# Shaping a minibinder for a cyclic di-GMP-binding protein

The target is a cyclic diguanosine monophosphate-binding protein from Gammaproteobacteria, or possibly one domain of it.

Target sequence: MEDKRLFQRVLFSHDAKLIIAEQQWSTQILDLSLHGFLCTEPSLFPADTGDHVQLELKLGDEHIIKMNAIIAHVDKHMLGMKCHHIDLDSIAELKRLMQLNIANEELLNRDITQLAR

Starting 92-residue minibinder: QPFIVIFLGNSPESRLMSFLSAAIVIAYRQGAESETIRKLIDFMQEFQQLLKSQEEFDKEKLREFVERKIREYEDEEVRRILRKLLEVIERQ

Computed backbone of the complex, before any changes:
């Protein structure tokens, strides 16, 4: 049975590629969920709100997340992306990341919570 | 807050990068100015390069880099976040 963690947002910084018509643009993912992601805007990025973009996130040779996304907003050097389509292999990989619940870092979570002031 | 922050790695480097990611996302969602976000992104990229340049995790080198950056920035929100980063570094 799937649990509530599948609706959680993963906060991490990782290099990724945004693909438009076979051209690639380097970005950094800052958060990721089944609903979409937030990433940095690449230099001279040619796309705008409403455009379709393909995400390729390689966490390792066998750990790849691919998502077709629509740019929801462009703001403050950031791209907010809405998930349009994600295949079953990528869903499985995202679930793996969410389920790893990698080390309960109580102190780090407290530091992050303090930032929200 | 409806979401739990999930930390994806056990390495000190991964924890520090996760902290910076969270800091940028929180600042962005709280309405930080565009220039503040740009500075935080620039810092994150420099910090990542510093981490990648190290053969082994060198806490002292990271502390010196962050302390220097704190002195360089005049943006108080950036400085506040970097001071918290120093606390996280010290616990590694």
């Amino acid at each position: 049975m799937e649990d509530k963690r599948l609706f959680q947002r993963v906060l991490f910084s990782h290099d990724a590629k945004l693909i438009i018509a076979e051209q690639q643009w380097s970005t950094q993912i800052l958060d990721l969920s089944l609903h979409g992601f937030l990433c940095t805007e690449p230099s001279l990025f040619p796309a705008d709100t409403g455009d379709h973009v393909q995400l390729e996130l390689k966490l390792g040779d066998e750990h790849i997340i691919k998502m077709n996304a629509i740019i929801a907003h462009v703001d403050k050097h950031m791209l907010g992306m809405k998930c349009h389509h994600i295949d079953l292999d990528s869903i499985a990989e995202l679930k793996r990341l969410m389920q790893l619940n990698i080390a309960n870092e109580e102190l780090l979570n407290r530091d992050i919570t303090q930032l929200a002031r | 807050q409806p979401f739990i922050v999930i930390f994806l790695g056990n390495s000190p480097e991964s924890r520090l990068m996760s902290f910076l990611s969270a800091a940028i996302v929180i600042a962005y969602r709280q309405g930080a100015e565009s220039e503040t976000i740009r500075k935080l992104i620039d810092f994150m990229q420099e910090f990542q390069q510093l981490l990648k340049s190290q053969e082994e995790f060198d806490k002292e080198k990271l502390r010196e880099f962050v302390e220097r950056k704190i002195r360089e920035y005049e943006d108080e929100e950036v400085r506040r976040i970097l001071r918290k980063l120093l606390e996280v570094i010290e616990r590694q």

The site spans the target's loop from Gln8 to Ser13, a strand surface including Leu30, Leu38 and Met78, and a largely helical stretch from Leu97 to Ala116. All structures and outcomes here are computed: plausible, but unchecked by experiment.

Each variant changes the binder and is compared with the reference, the best design so far.

## 1. What do F3N, F19E and Y28P do together?

Binder Phe3 grazes target Arg9, and Phe19 lies against target Leu108, Asp111 and Leu115. Tyr28 contacts target Leu38, Asp75, Lys76 and Met78 and hydrogen-bonds to His73.

The variant is a far poorer predicted binder, with no reliable placement on the target. Proline may disrupt the first helix, and glutamate may suit neither the leucines nor Asp111, but neither change is isolated.

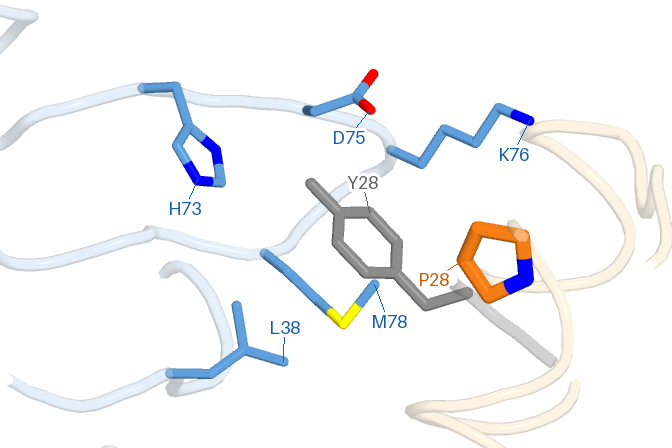
Y28P by target Leu38, His73, Asp75, Lys76 and Met78, with the old side chain gray, the new orange and the target blue. In every panel, a dashed line is a polar contact in that particular model; the text counts only contacts that most of the models share.

## 2. How do I6L, M44W and R80E fare?

Binder Ile6 touches target Met98 and Asn101, Met44 touches target Gln28 and Leu30, and Arg80 hydrogen-bonds to the target's Leu115 backbone.

This variant is predicted to bind more weakly. Leu6 forms a backbone hydrogen bond with target Leu11 and Trp44 bonds to target Ser13, while Glu80 finds no lasting partner. Tryptophan's bulk or the charge reversal could be responsible.

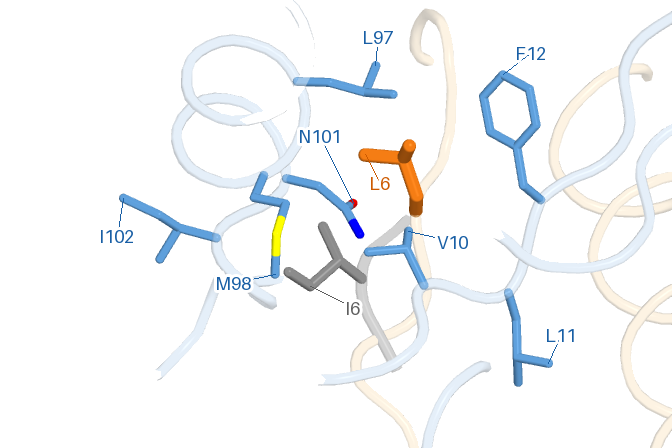
I6L near target Val10, Leu11, Leu97, Met98 and Asn101.

## 3. What follows from V88I?

Binder Val88, in the fourth helix, rests against target Asp111. The variant is level with the reference by the score. Isoleucine keeps that contact, and its extra carbon probably gains little beside a charged partner.

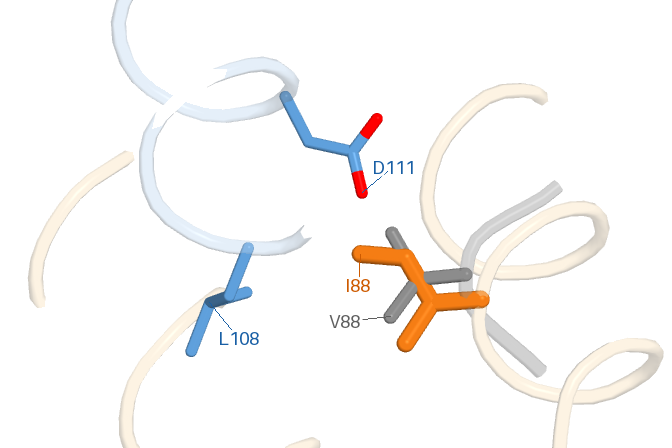
V88I beside target Leu108 and Asp111.

## 4. What about I37T?

Binder Ile37, in the second helix, meets target Lys76 and Met78. The variant is inferior by the score. Threonine reaches both, but being smaller and polar, it probably covers the methionine and the lysine's carbon chain less well.

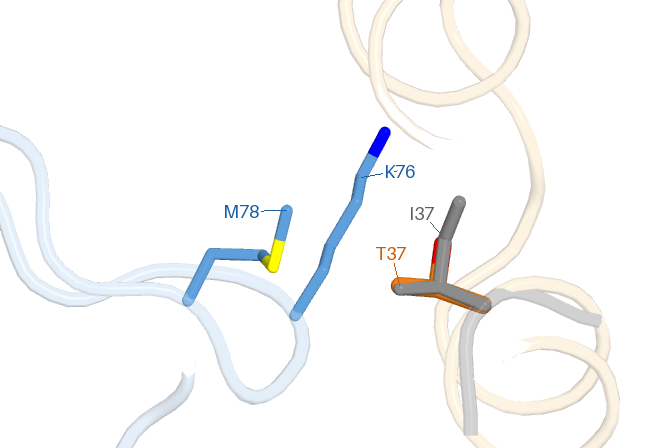
I37T beside target Lys76 and Met78.

## 5. How do F3L, F7L and V25F combine?

Binder Phe3 brushes target Arg9, Phe7 touches target Glu105 and Leu108, and Val25 sits against target Leu11, Leu30 and Leu38.

Predicted binding is about the same. Leu3 reaches target Leu11, and Leu7 keeps the old partners. Phe25 adds target Arg9 and Asp31 but loses Leu30, so gains and losses may cancel.

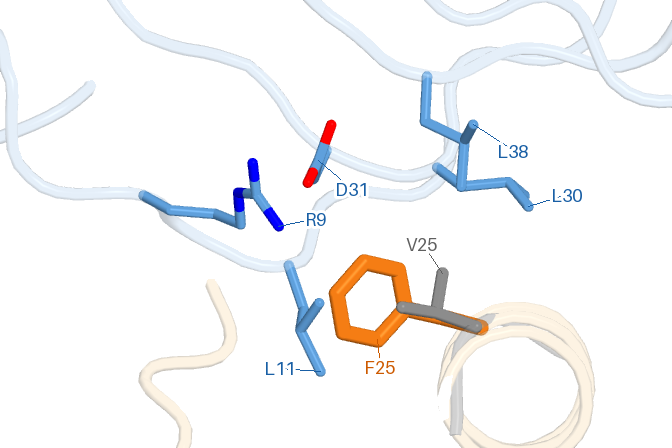
V25F among target Arg9, Leu11, Leu30, Asp31 and Leu38.

## 6. What comes of I26V, I37Y and Q48K?

Binder Ile26 covers target Ile112, Leu115 and Ala116, Ile37 meets target Lys76 and Met78, and Gln48 skims target Asp15 and Gln28.

The result is a poorer predicted binder. Val26 retains only Ala116, while Tyr37 trades Lys76 for a hydrogen bond to target Asp75. Lys48 forms a salt bridge with Asp15. Lost nonpolar packing may outweigh the new polar contacts.

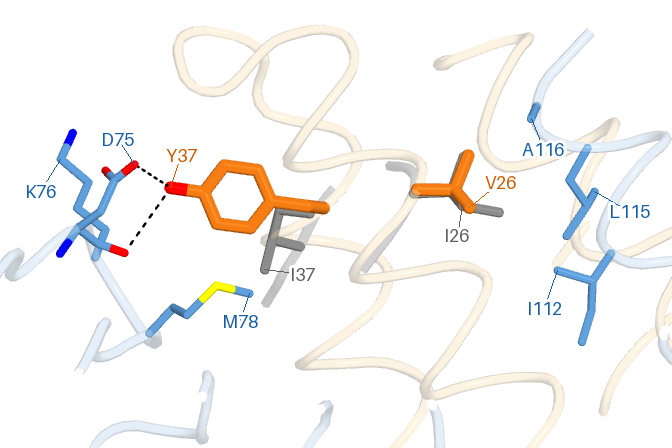
I26V and I37Y with target Asp75, Lys76, Met78, Ile112, Leu115 and Ala116.

## 7. What does R80K do?

Binder Arg80 donates a hydrogen bond to the target's Leu115 backbone. The variant is predicted to bind about as tightly as the reference. Lysine holds no consistent contact, suggesting that this bond contributes little.

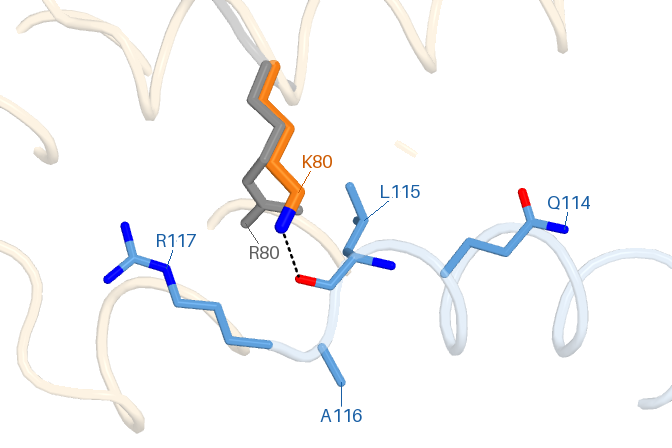
R80K near target Gln114, Leu115, Ala116 and Arg117.

## 8. What happens with A22G?

Binder Ala22, in the first helix, touches target Ile112. The variant is a better predicted binder and becomes the reference.

Glycine only grazes target Leu11 and Ile112, but binder Phe19 now reaches Ile112, and Gln30 bonds to the target's Arg117 backbone. Some packing by binder Val5 and Ile26 is lost. Glycine usually destabilizes helices, yet removing the methyl group may let this one settle more snugly.

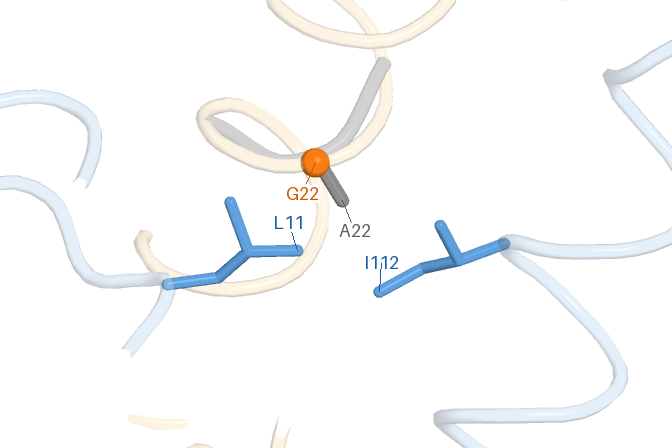
A22G facing target Leu11 and Ile112.

## 9. How does I4R fare?

In the new reference, binder Ile4 lies in the opening loop against target Leu11. Predicted binding stays much the same. Arginine forms a salt bridge with target Glu105 instead, perhaps an even exchange for the nonpolar contact.

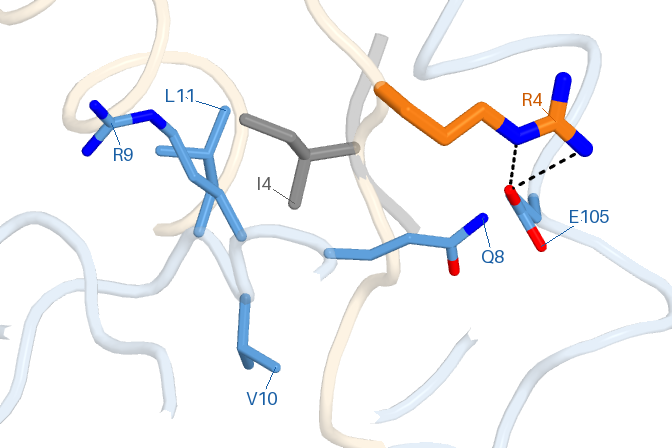
I4R near target Gln8, Arg9, Leu11 and Glu105.

## 10. What is the effect of F19V?

Binder Phe19 spans target Leu108, Asp111, Ile112 and Leu115. With valine, the design is predicted to bind more weakly. Only the Leu108 contact survives, and binder Ile24 loses target Leu30 and Met78. The ring's breadth probably helps seat the whole first helix.

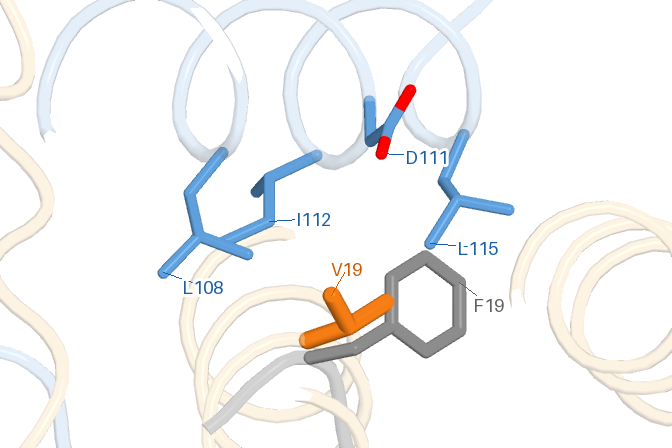
F19V against target Leu108, Asp111, Ile112 and Leu115.

## 11. What about I41T?

Binder Ile41, in the second helix, contacts target Thr40, His77 and Met78. The change yields a poorer predicted binder. Threonine keeps only Thr40, and binder Ile24 also loses Met78, which apparently needs fuller nonpolar cover.

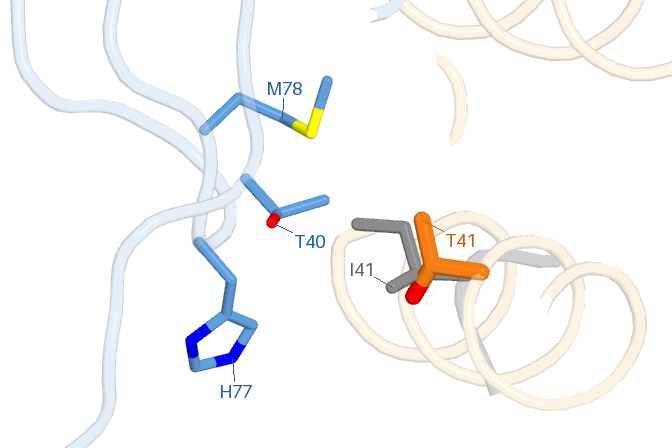
I41T beside target Thr40, His77 and Met78.

## 12. What follows from F3Y?

Binder Phe3 now only brushes target Asn109. By the score, the variant is comparable to the reference. Tyrosine lies against target Arg9, Leu11 and Asp31, but these added contacts bring no evident benefit.

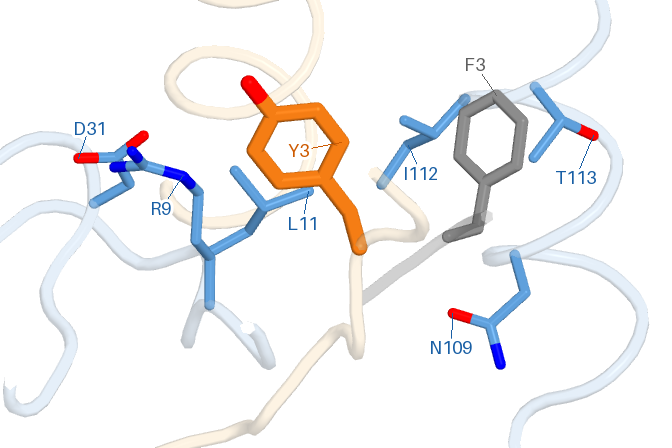
F3Y with target Arg9, Leu11, Asp31 and Asn109.

## 13. How does F7M compare?

Binder Phe7, in the opening loop, now touches target Leu97. The variant is an equally good predicted binder. Met7 contacts target Glu105, and its backbone bonds to Asn101. As with leucine earlier, the ring seems dispensable.

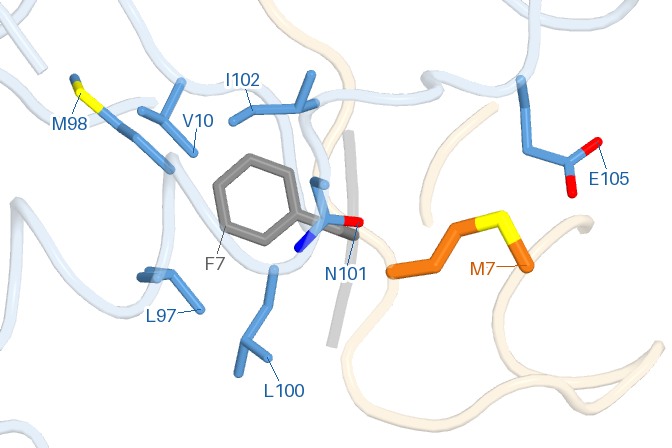
F7M near target Leu97, Asn101 and Glu105.

## 14. What do S21E, R29M and I37R do together?

Binder Ser21 hydrogen-bonds to the backbone of target Phe12 and Leu30. Arg29 pairs with target Asp31 but sits near the like-charged Arg9, and Ile37 meets target Lys76 and Met78.

The variant is far inferior by the score, and no dependable complex emerges. Glutamate may not fit serine's tight space, and Arg37 may repel Lys76, though the changes cannot be separated.

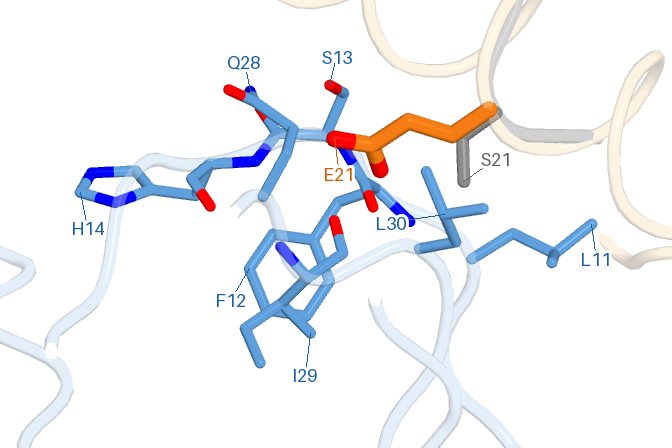
S21E laid onto the reference's pose, near target Phe12, Ser13 and Leu30.

## 15. What does I6L do alone?

Binder Ile6 now contacts target Leu11 and Leu108. Predicted binding is essentially unchanged. Leucine touches target Val10, Leu97, Met98 and Asn101, again with a backbone bond to Leu11. Although the reference differs, this points to M44W or R80E as the likelier cost in variant 2.

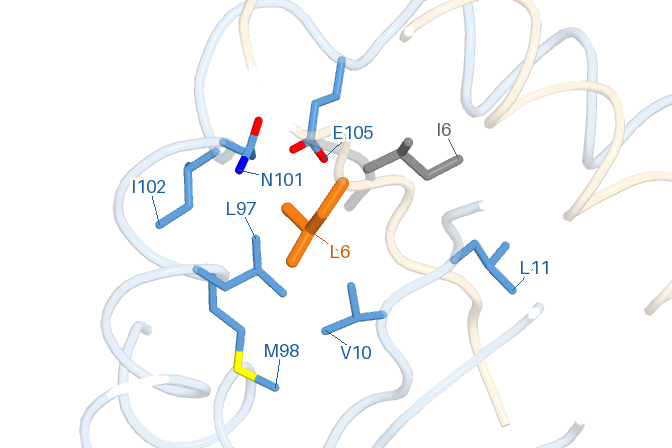
I6L among target Val10, Leu11, Leu97, Met98 and Asn101.

## 16. What happens with V5Y?

Binder Val5 lightly touches target Arg9, Val10, Leu11 and Ile102. Neither design is clearly superior by the score. Tyrosine settles on Leu11 while binder Val25 loses it, so one contact may simply replace another.

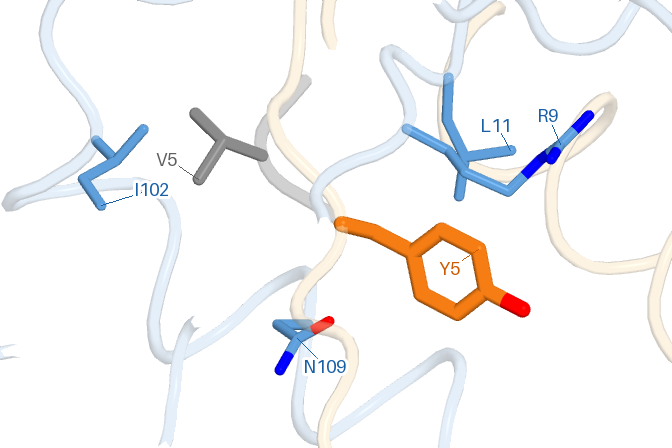
V5Y near target Arg9, Leu11, Ile102 and Asn109.

## 17. How do R29E, I37M and Q48K combine?

Binder Arg29 lies between target Arg9 and Asp31, Ile37 meets target Lys76 and Met78, and Gln48 skims target Asp15 and Gln28.

The variant is predicted to bind more tightly and becomes the reference. Glu29 pairs with Arg9 but now has Asp31 as a like-charged neighbor. Met37 keeps both contacts, and Lys48 bridges to Asp15 and hydrogen-bonds to Gln28. Adding a salt bridge while preserving packing may explain the gain, but Q48K also appears in the poorer variant 6, and no single change can be credited.

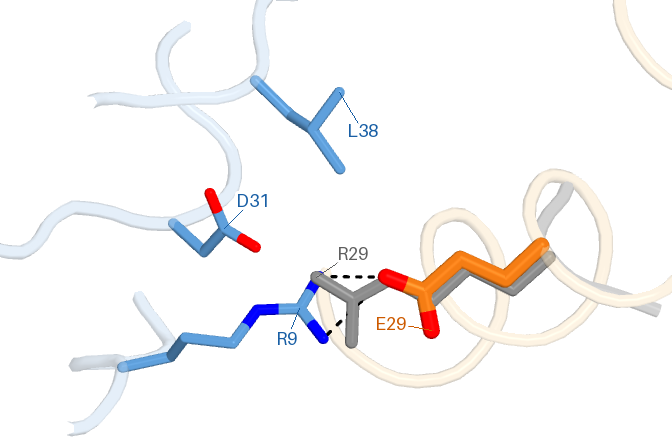
R29E near target Arg9, Asp31 and Leu38.

## What does this target want from a binder?

The best design carries A22G, R29E, I37M and Q48K, and is a better predicted binder than the start.

Final sequence: QPFIVIFLGNSPESRLMSFLSGAIVIAYEQGAESETMRKLIDFMQEFKQLLKSQEEFDKEKLREFVERKIREYEDEEVRRILRKLLEVIERQ

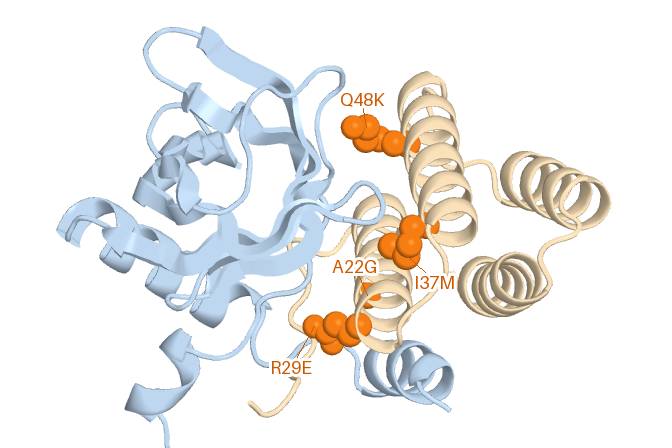
The final complex, with the target pale blue, the binder pale orange and the changed side chains as orange spheres.

The predictions favor nonpolar cover of two target patches. The helical patch of Leu108, Ile112 and Leu115 suits a broad ring at binder position 19, with glycine preferred to alanine at 22. The patch around Met78 suits sizable nonpolar side chains: isoleucine or methionine at binder position 37, and isoleucine at 41.

Binder Ser21, Ile26 and Tyr28 look worth keeping, though they are only changed in combinations. Glu29 facing target Arg9 and Lys48 facing target Asp15 are favored as a set with Met37. Binder positions 3 to 7, 80 and 88 tolerate several substitutions without predicted gain.

The predictions argue against valine at binder position 19 and threonine at 37 or 41. Less certainly, they also disfavor proline in the first helix and charged side chains at 19, 21 or 37.